Nanobody variants against a bacterial TfoX C-terminal domain

A lone arginine stands among the acidic and hydrophobic residues of a mostly helical site on our target, a bacterial TfoX C-terminal domain-containing protein. The binder is a nanobody (VHH). Every structure and binding effect below is computed, so treat each as a plausible guess and not a measurement.

Target sequence: MKISDMRGLGPKSSERLSAVGIDTAEKLEEIGAVAAYRLLSDAFPDWVSPNALWGMQAALMEIDWRQLPRELKDQLLDELES

Starting nanobody: EVQLVESGGGLVKPGGSLRLSCAASGFIFSGGAMAWFRQAPGKEREFVSKIFPAGRTYYADSVKGRFTISRDNAKNSLYLQMNSLRAEDTAVYYCARLSLRERRPTYIWGQGTLVTVSS

Numbering runs sequentially along each chain, without an antibody scheme. Each variant puts one mutation into the incumbent, meaning the best nanobody so far.

1. F52→R replaces a CDR2 phenylalanine that rests against the target's E29 and E30. It would seem that this leaves predicted affinity lower, and the starting design stays. The variant has no reliable docking position. Arginine looks like a natural partner for two glutamates, but perhaps a long, charged side chain fits poorly where the ring lies.

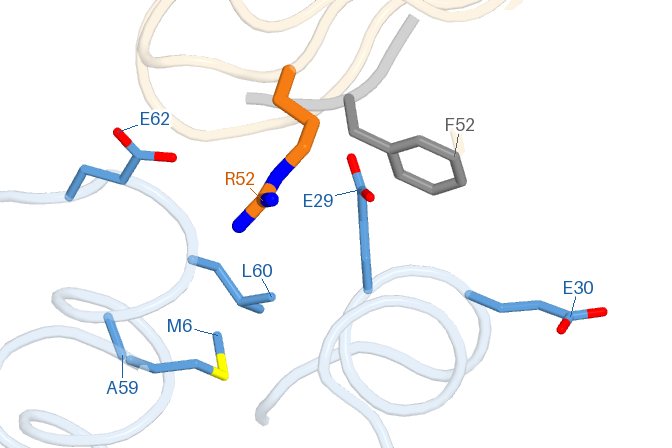
F52→R, with the old side chain gray, the new one orange, and target residues including E29, E30 and E62 blue. Only one of the repeated predictions is pictured each time, with dashes for its possible hydrogen bonds; some don't hold up in repeat predictions, and the text doesn't count them.

2. P53→I alters the next CDR2 residue, a proline in contact with the target's M61. The change seems to hurt predicted binding, so proline stays. No dependable complex emerges. Isoleucine is hydrophobic enough for a methionine neighbour, which suggests that proline's compact shape or its restraint on the loop is what counts.

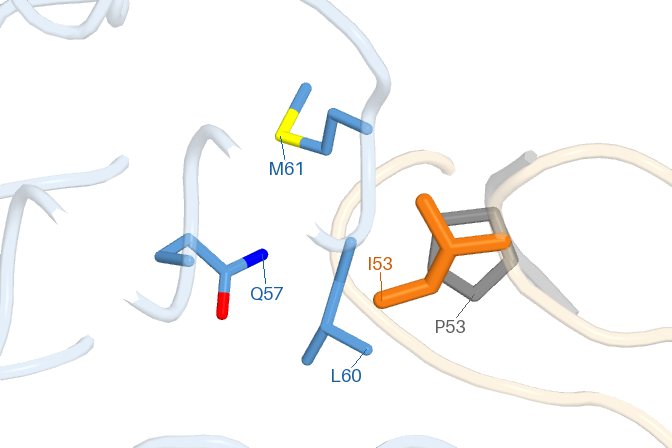
P53→I beside the target's Q57, L60 and M61.

3. F52→K puts lysine in place of the ring lying on the target's E29 and E30. If this mutation is made, binding is expected to be poorer, and it is dropped. Again the binder's placement is uncertain. With two basic residues faring alike, nearby acids are apparently not reason enough to put a charge here.

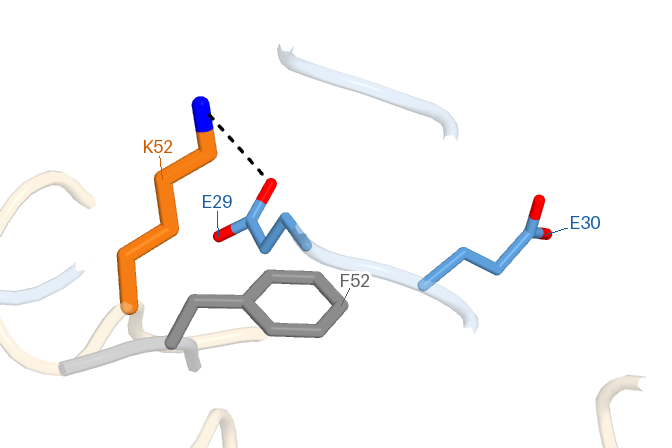
F52→K beside the target's E29 and E30.

4. R56→M swaps out a CDR2 arginine that lies along the target's E29 and forms a salt bridge with it. The binder bearing methionine is predicted to engage the target less tightly than the incumbent does. Its contacts cannot be assigned with confidence. Methionine keeps much of the length but has no charge, so the missing ion pair is a likely cause.

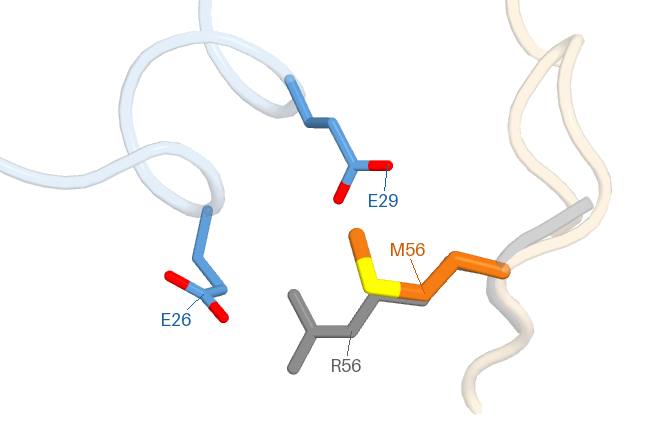
R56→M overlaid on the incumbent's pose, with the target's E26 and E29.

5. L100→Y changes a CDR3 leucine that touches the target's V34 and hydrogen bonds through its backbone to R38. It would seem that this leaves predicted affinity much higher, and the variant becomes the incumbent. Tyrosine keeps both interactions, spreads over the target's I31, G32 and A35, and hydrogen bonds to the I31 backbone. Small residues leave room on a helix surface, and a broad ring probably covers that space better than leucine can.

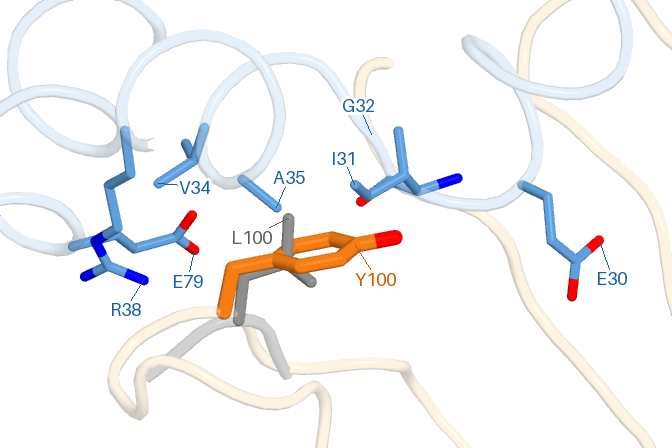
L100→Y among target residues including I31, G32, V34, A35 and R38.

6. I28→T takes us to CDR1, where isoleucine nestles against the target's E71, L72 and Q75 and makes a backbone hydrogen bond to Q75. The change seems to hurt badly in the prediction, and no trustworthy pose results. Threonine keeps the branch near the backbone but is smaller and more polar, so it may fill this spot inadequately.

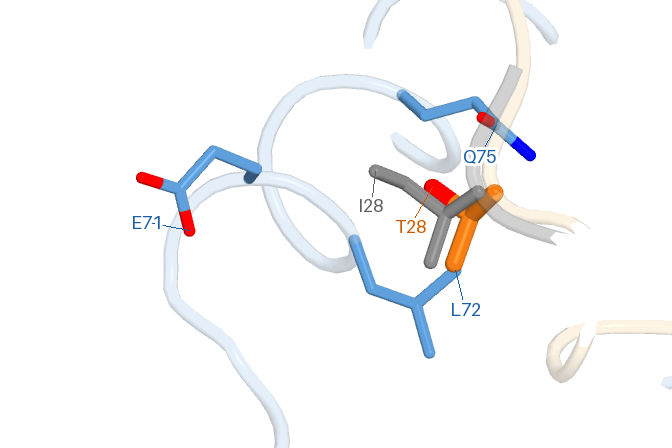
I28→T overlaid on the incumbent's pose, with the target's E71, L72 and Q75.

7. R56→Q revisits the CDR2 arginine, which in the present incumbent touches and forms salt bridges with both E26 and E29 of the target. With this mutation, binding is expected to be far poorer. The variant settles into no clear orientation. Glutamine can hydrogen bond but is neutral, like methionine, so both results point to a need for positive charge.

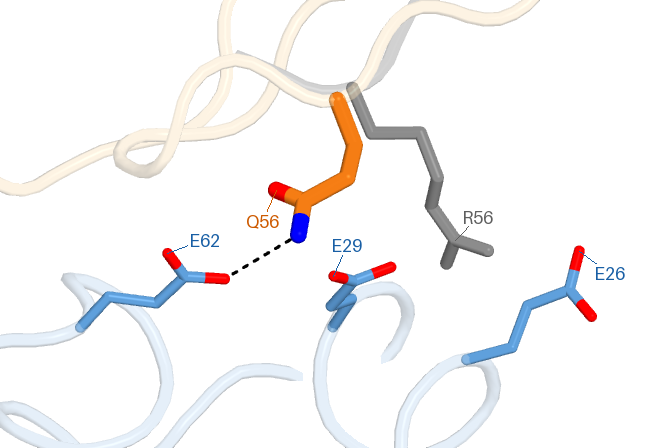
R56→Q near the target's E26, E29 and E62.

8. I28→N puts a small amide where isoleucine meets the target's E71, L72 and Q75. This binder is modelled as engaging the target far less tightly than the incumbent does. There is no credible interface to inspect, but asparagine presumably cannot reproduce isoleucine's fit against a leucine and the aliphatic stems of its neighbours.

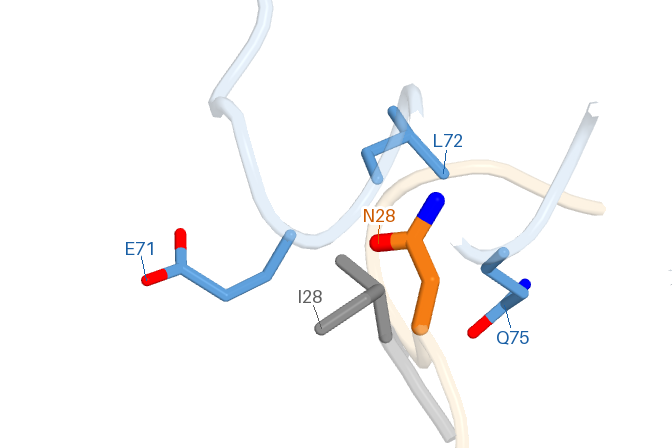
I28→N superposed on the incumbent's pose, beside the target's E71, L72 and Q75.

9. I28→L exchanges the same isoleucine, on the target's E71, L72 and Q75, for its isomer. Predicted affinity would seem to end up much lower, so I28 stays. The docking is again unresolved. Since leucine matches isoleucine in size and greasiness, the substitutions here together suggest that exact shape matters, either for the contact or for the conformation of CDR1.

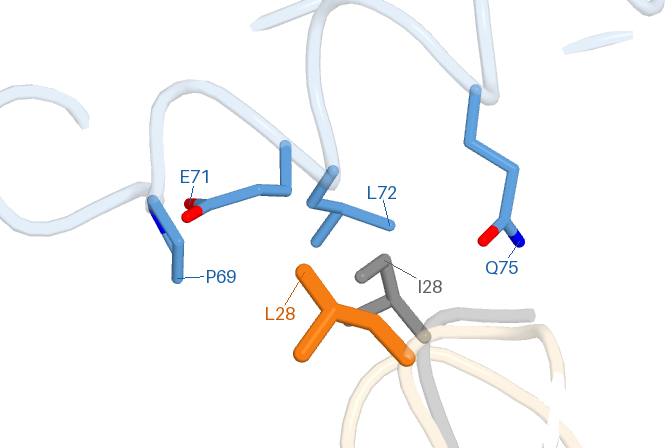
I28→L beside the target's P69, E71, L72 and Q75.

10. K50→Y replaces the CDR2 lysine that forms a salt bridge with the target's E30. The change seems to do considerable harm to computed binding and is not kept. The binder cannot be placed reliably. Tyrosine gives up the charge and adds a rigid ring, and either could be responsible.

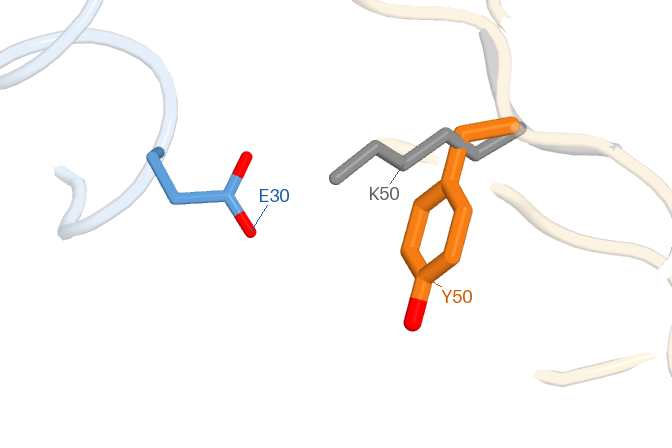
K50→Y overlaid on the incumbent's pose, with the target's E30.

11. G31→V adds a side chain to a CDR1 glycine whose backbone hydrogen bonds to the target's Q57. If valine goes in, binding is predicted to be much poorer. No convincing bound arrangement appears. Glycine allows close approach and backbone angles that valine resists, so crowding or loop strain is a reasonable guess.

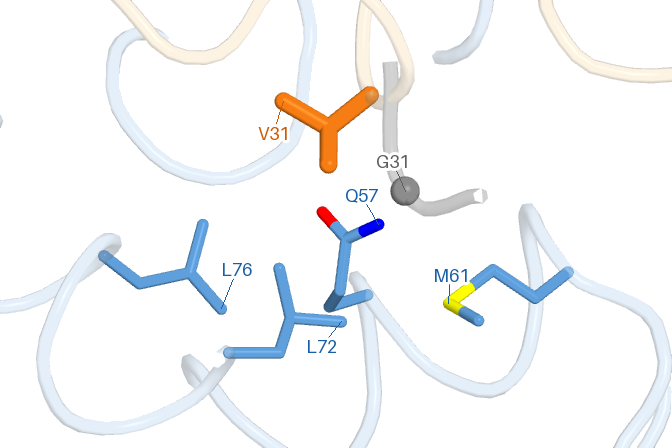
G31→V near the target's Q57, M61, L72 and L76.

12. A54→K lengthens a CDR2 alanine that sits against the target's E62. The binder bearing lysine is expected to hold the target far less tightly than the incumbent does, and alanine stays. Yet the modelled lysine keeps the E62 contact and adds a salt bridge to it. These contacts do not explain the result, though the cost of desolvating and ordering a lysine may contribute.

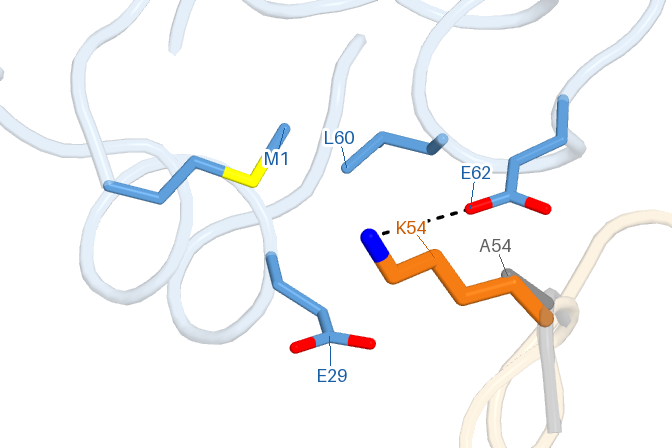
A54→K with the target's M1, E29, L60 and E62.

13. G32→F installs a ring at a CDR1 glycine that has no consistent contact with the target. It would seem that this leaves predicted affinity much higher, and F32 joins Y100 in the incumbent. The phenylalanine lies against the target's L72, probably burying hydrophobic surface that glycine leaves open. CDR3 also adjusts: the binder's S99 gains a hydrogen bond to the target's E79, while Y100 trades its V34 contact and R38 backbone bond for packing and a hydrogen bond with the target's E30. The binder's R101 loses a salt bridge to the target's D78.

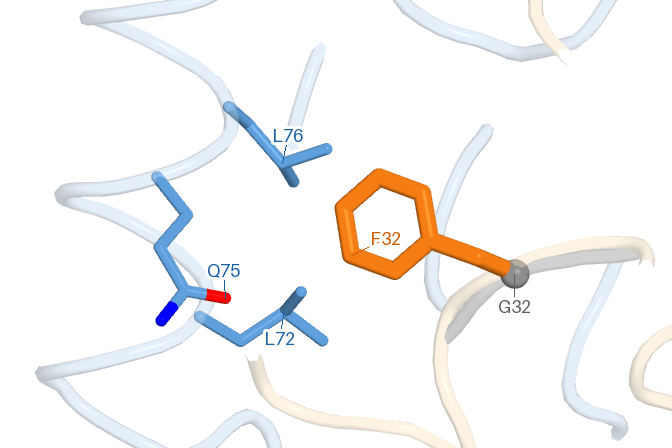
G32→F beside the target's L72, Q75 and L76.

14. F52→E puts an acid in place of the CDR2 ring on the target's E29 and E30. The change seems to hurt predicted binding severely, and no well-defined complex forms in the model. Repulsion from the two glutamates is the obvious suspect. Taken with arginine and lysine, it suggests that this position dislikes charge of either sign.

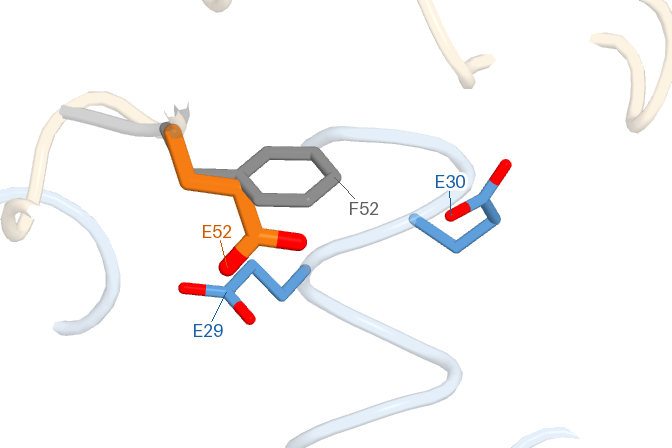
F52→E overlaid on the incumbent's pose, with the target's E29 and E30.

15. Y58→R replaces a CDR2 tyrosine that only grazes the target's E29. If this mutation is made, binding is expected to be better, and R58 is carried forward. The arginine lies against the target's E30 and forms a salt bridge with it, plausibly turning an underused position into a complementary charge. Meanwhile the binder's F32 reaches the target's L76, and Y100 leaves the target's E30 for V34 and A35. The binder's R56 loses its packing against E29 but keeps that salt bridge.

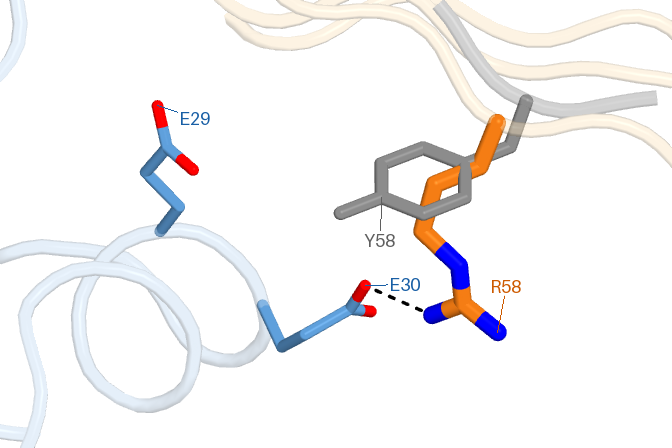
Y58→R beside the target's E29 and E30.

16. Y100→V shrinks the CDR3 tyrosine, which by now touches the target's V34, A35, R38, E79 and L80 and makes a backbone hydrogen bond to S82. The valine variant is predicted to engage the target less tightly than the incumbent does, so tyrosine stays. Valine reaches only V34, and the binder's R56 and P105 lose their packing against the target's E26 and A35, respectively. As with leucine, a smaller aliphatic residue apparently cannot span this surface.

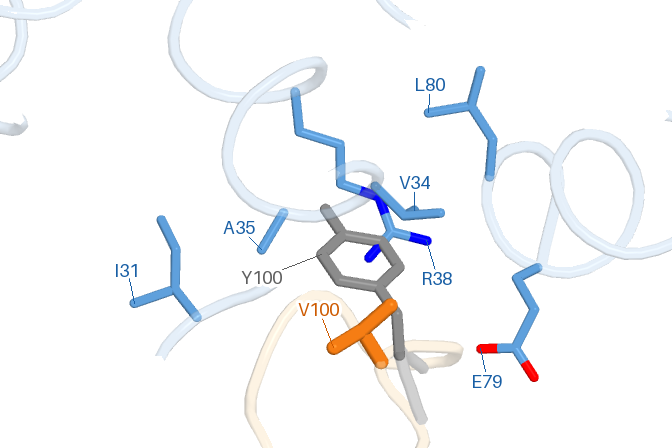
Y100→V among the target's I31, V34, A35, R38, E79 and L80.

17. P105→Y changes a CDR3 proline resting on the target's A35. It would seem that computed affinity comes out lower, and proline is retained. The new tyrosine touches the target's I31 and A35 and hydrogen bonds to the I31 backbone. The binder's R101 regains its salt bridge with D78 and R56 shifts its packing from E26 to E29, but Y100 comes away from the target's E79 and L80. The added ring may win its contacts at Y100's expense, or the loop may miss proline's stiffness.

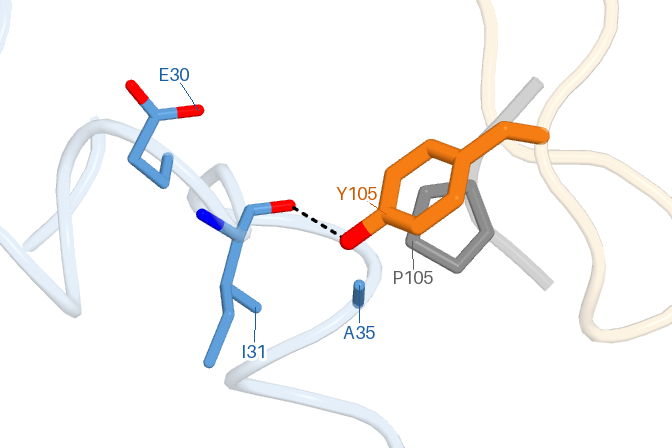
P105→Y beside the target's E30, I31 and A35.

18. F52→N substitutes a small, neutral amide for the ring on the target's E29 and E30. The change seems to do little to predicted binding, so the incumbent keeps F52. Asparagine touches E29 and hydrogen bonds to it. Nearby, the binder's K50 loses its salt bridge to E30 while R56 gains one to E62, and A54 gives up its backbone bond to the target's L60 but contacts M61. These exchanges may roughly cancel, and an aromatic ring appears dispensable here.

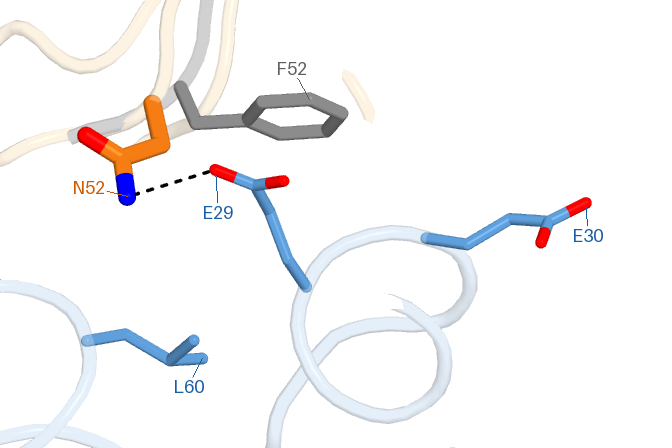
F52→N with the target's E29, E30 and L60.

19. S99→G removes the CDR3 serine side chain at a position that hydrogen bonds to the target's E79. With glycine there, binding is expected to be comparable, and the incumbent stands. Glycine merely brushes E79, while the binder's P105 picks up the target's I31 and R56 loses its packing against E26. The hydrogen bond probably adds little net, as is common when water can take its place.

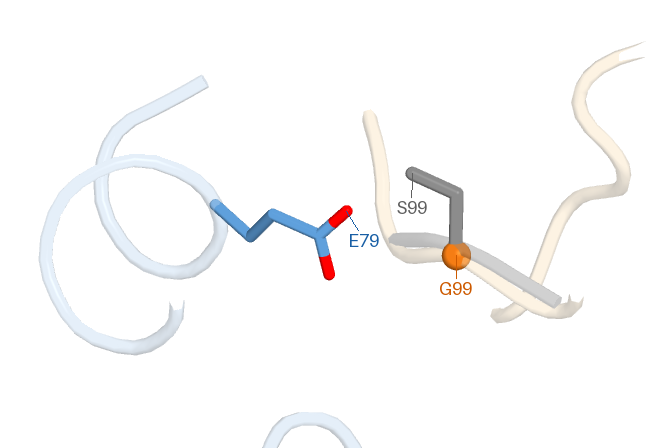
S99→G beside the target's E79.

The best design overall is variant 15, which combines G32→F, Y58→R and L100→Y and is predicted to bind far better than the starting nanobody.

Its sequence: EVQLVESGGGLVKPGGSLRLSCAASGFIFSGFAMAWFRQAPGKEREFVSKIFPAGRTRYADSVKGRFTISRDNAKNSLYLQMNSLRAEDTAVYYCARLSYRERRPTYIWGQGTLVTVSS

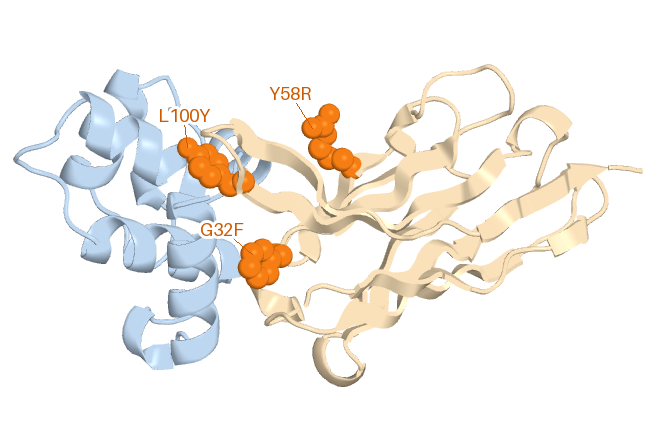
The whole final complex, with the target pale blue, the binder pale orange and the side chains that differ from the start as orange spheres.

So what does this target want? The predictions favor large aromatic side chains on its hydrophobic patches: phenylalanine at binder position 32 against the target's L72 and L76, and tyrosine at 100 across V34, A35, R38, E79 and L80. These give the largest predicted gains. They also favor basic CDR2 residues facing the acidic stretch, with the binder's K50 and R58 paired to the target's E30, and R56 to E29.

Around those anchors, the predictions favor keeping the binder's particular shapes: isoleucine at 28, glycine at 31, alanine at 54, and proline at 53 and 105. There is some freedom at 52, where neutral phenylalanine and asparagine fare similarly, and at 99, which accepts serine or glycine.

They argue against a charge at binder position 52, lysine at 54, neutral replacements at 50 or 56, and a smaller aliphatic residue at 100. Although the site is acidic, added positive charge is favored only at 58 among the positions tried, so judge each new salt bridge by how the whole interface is predicted to fare.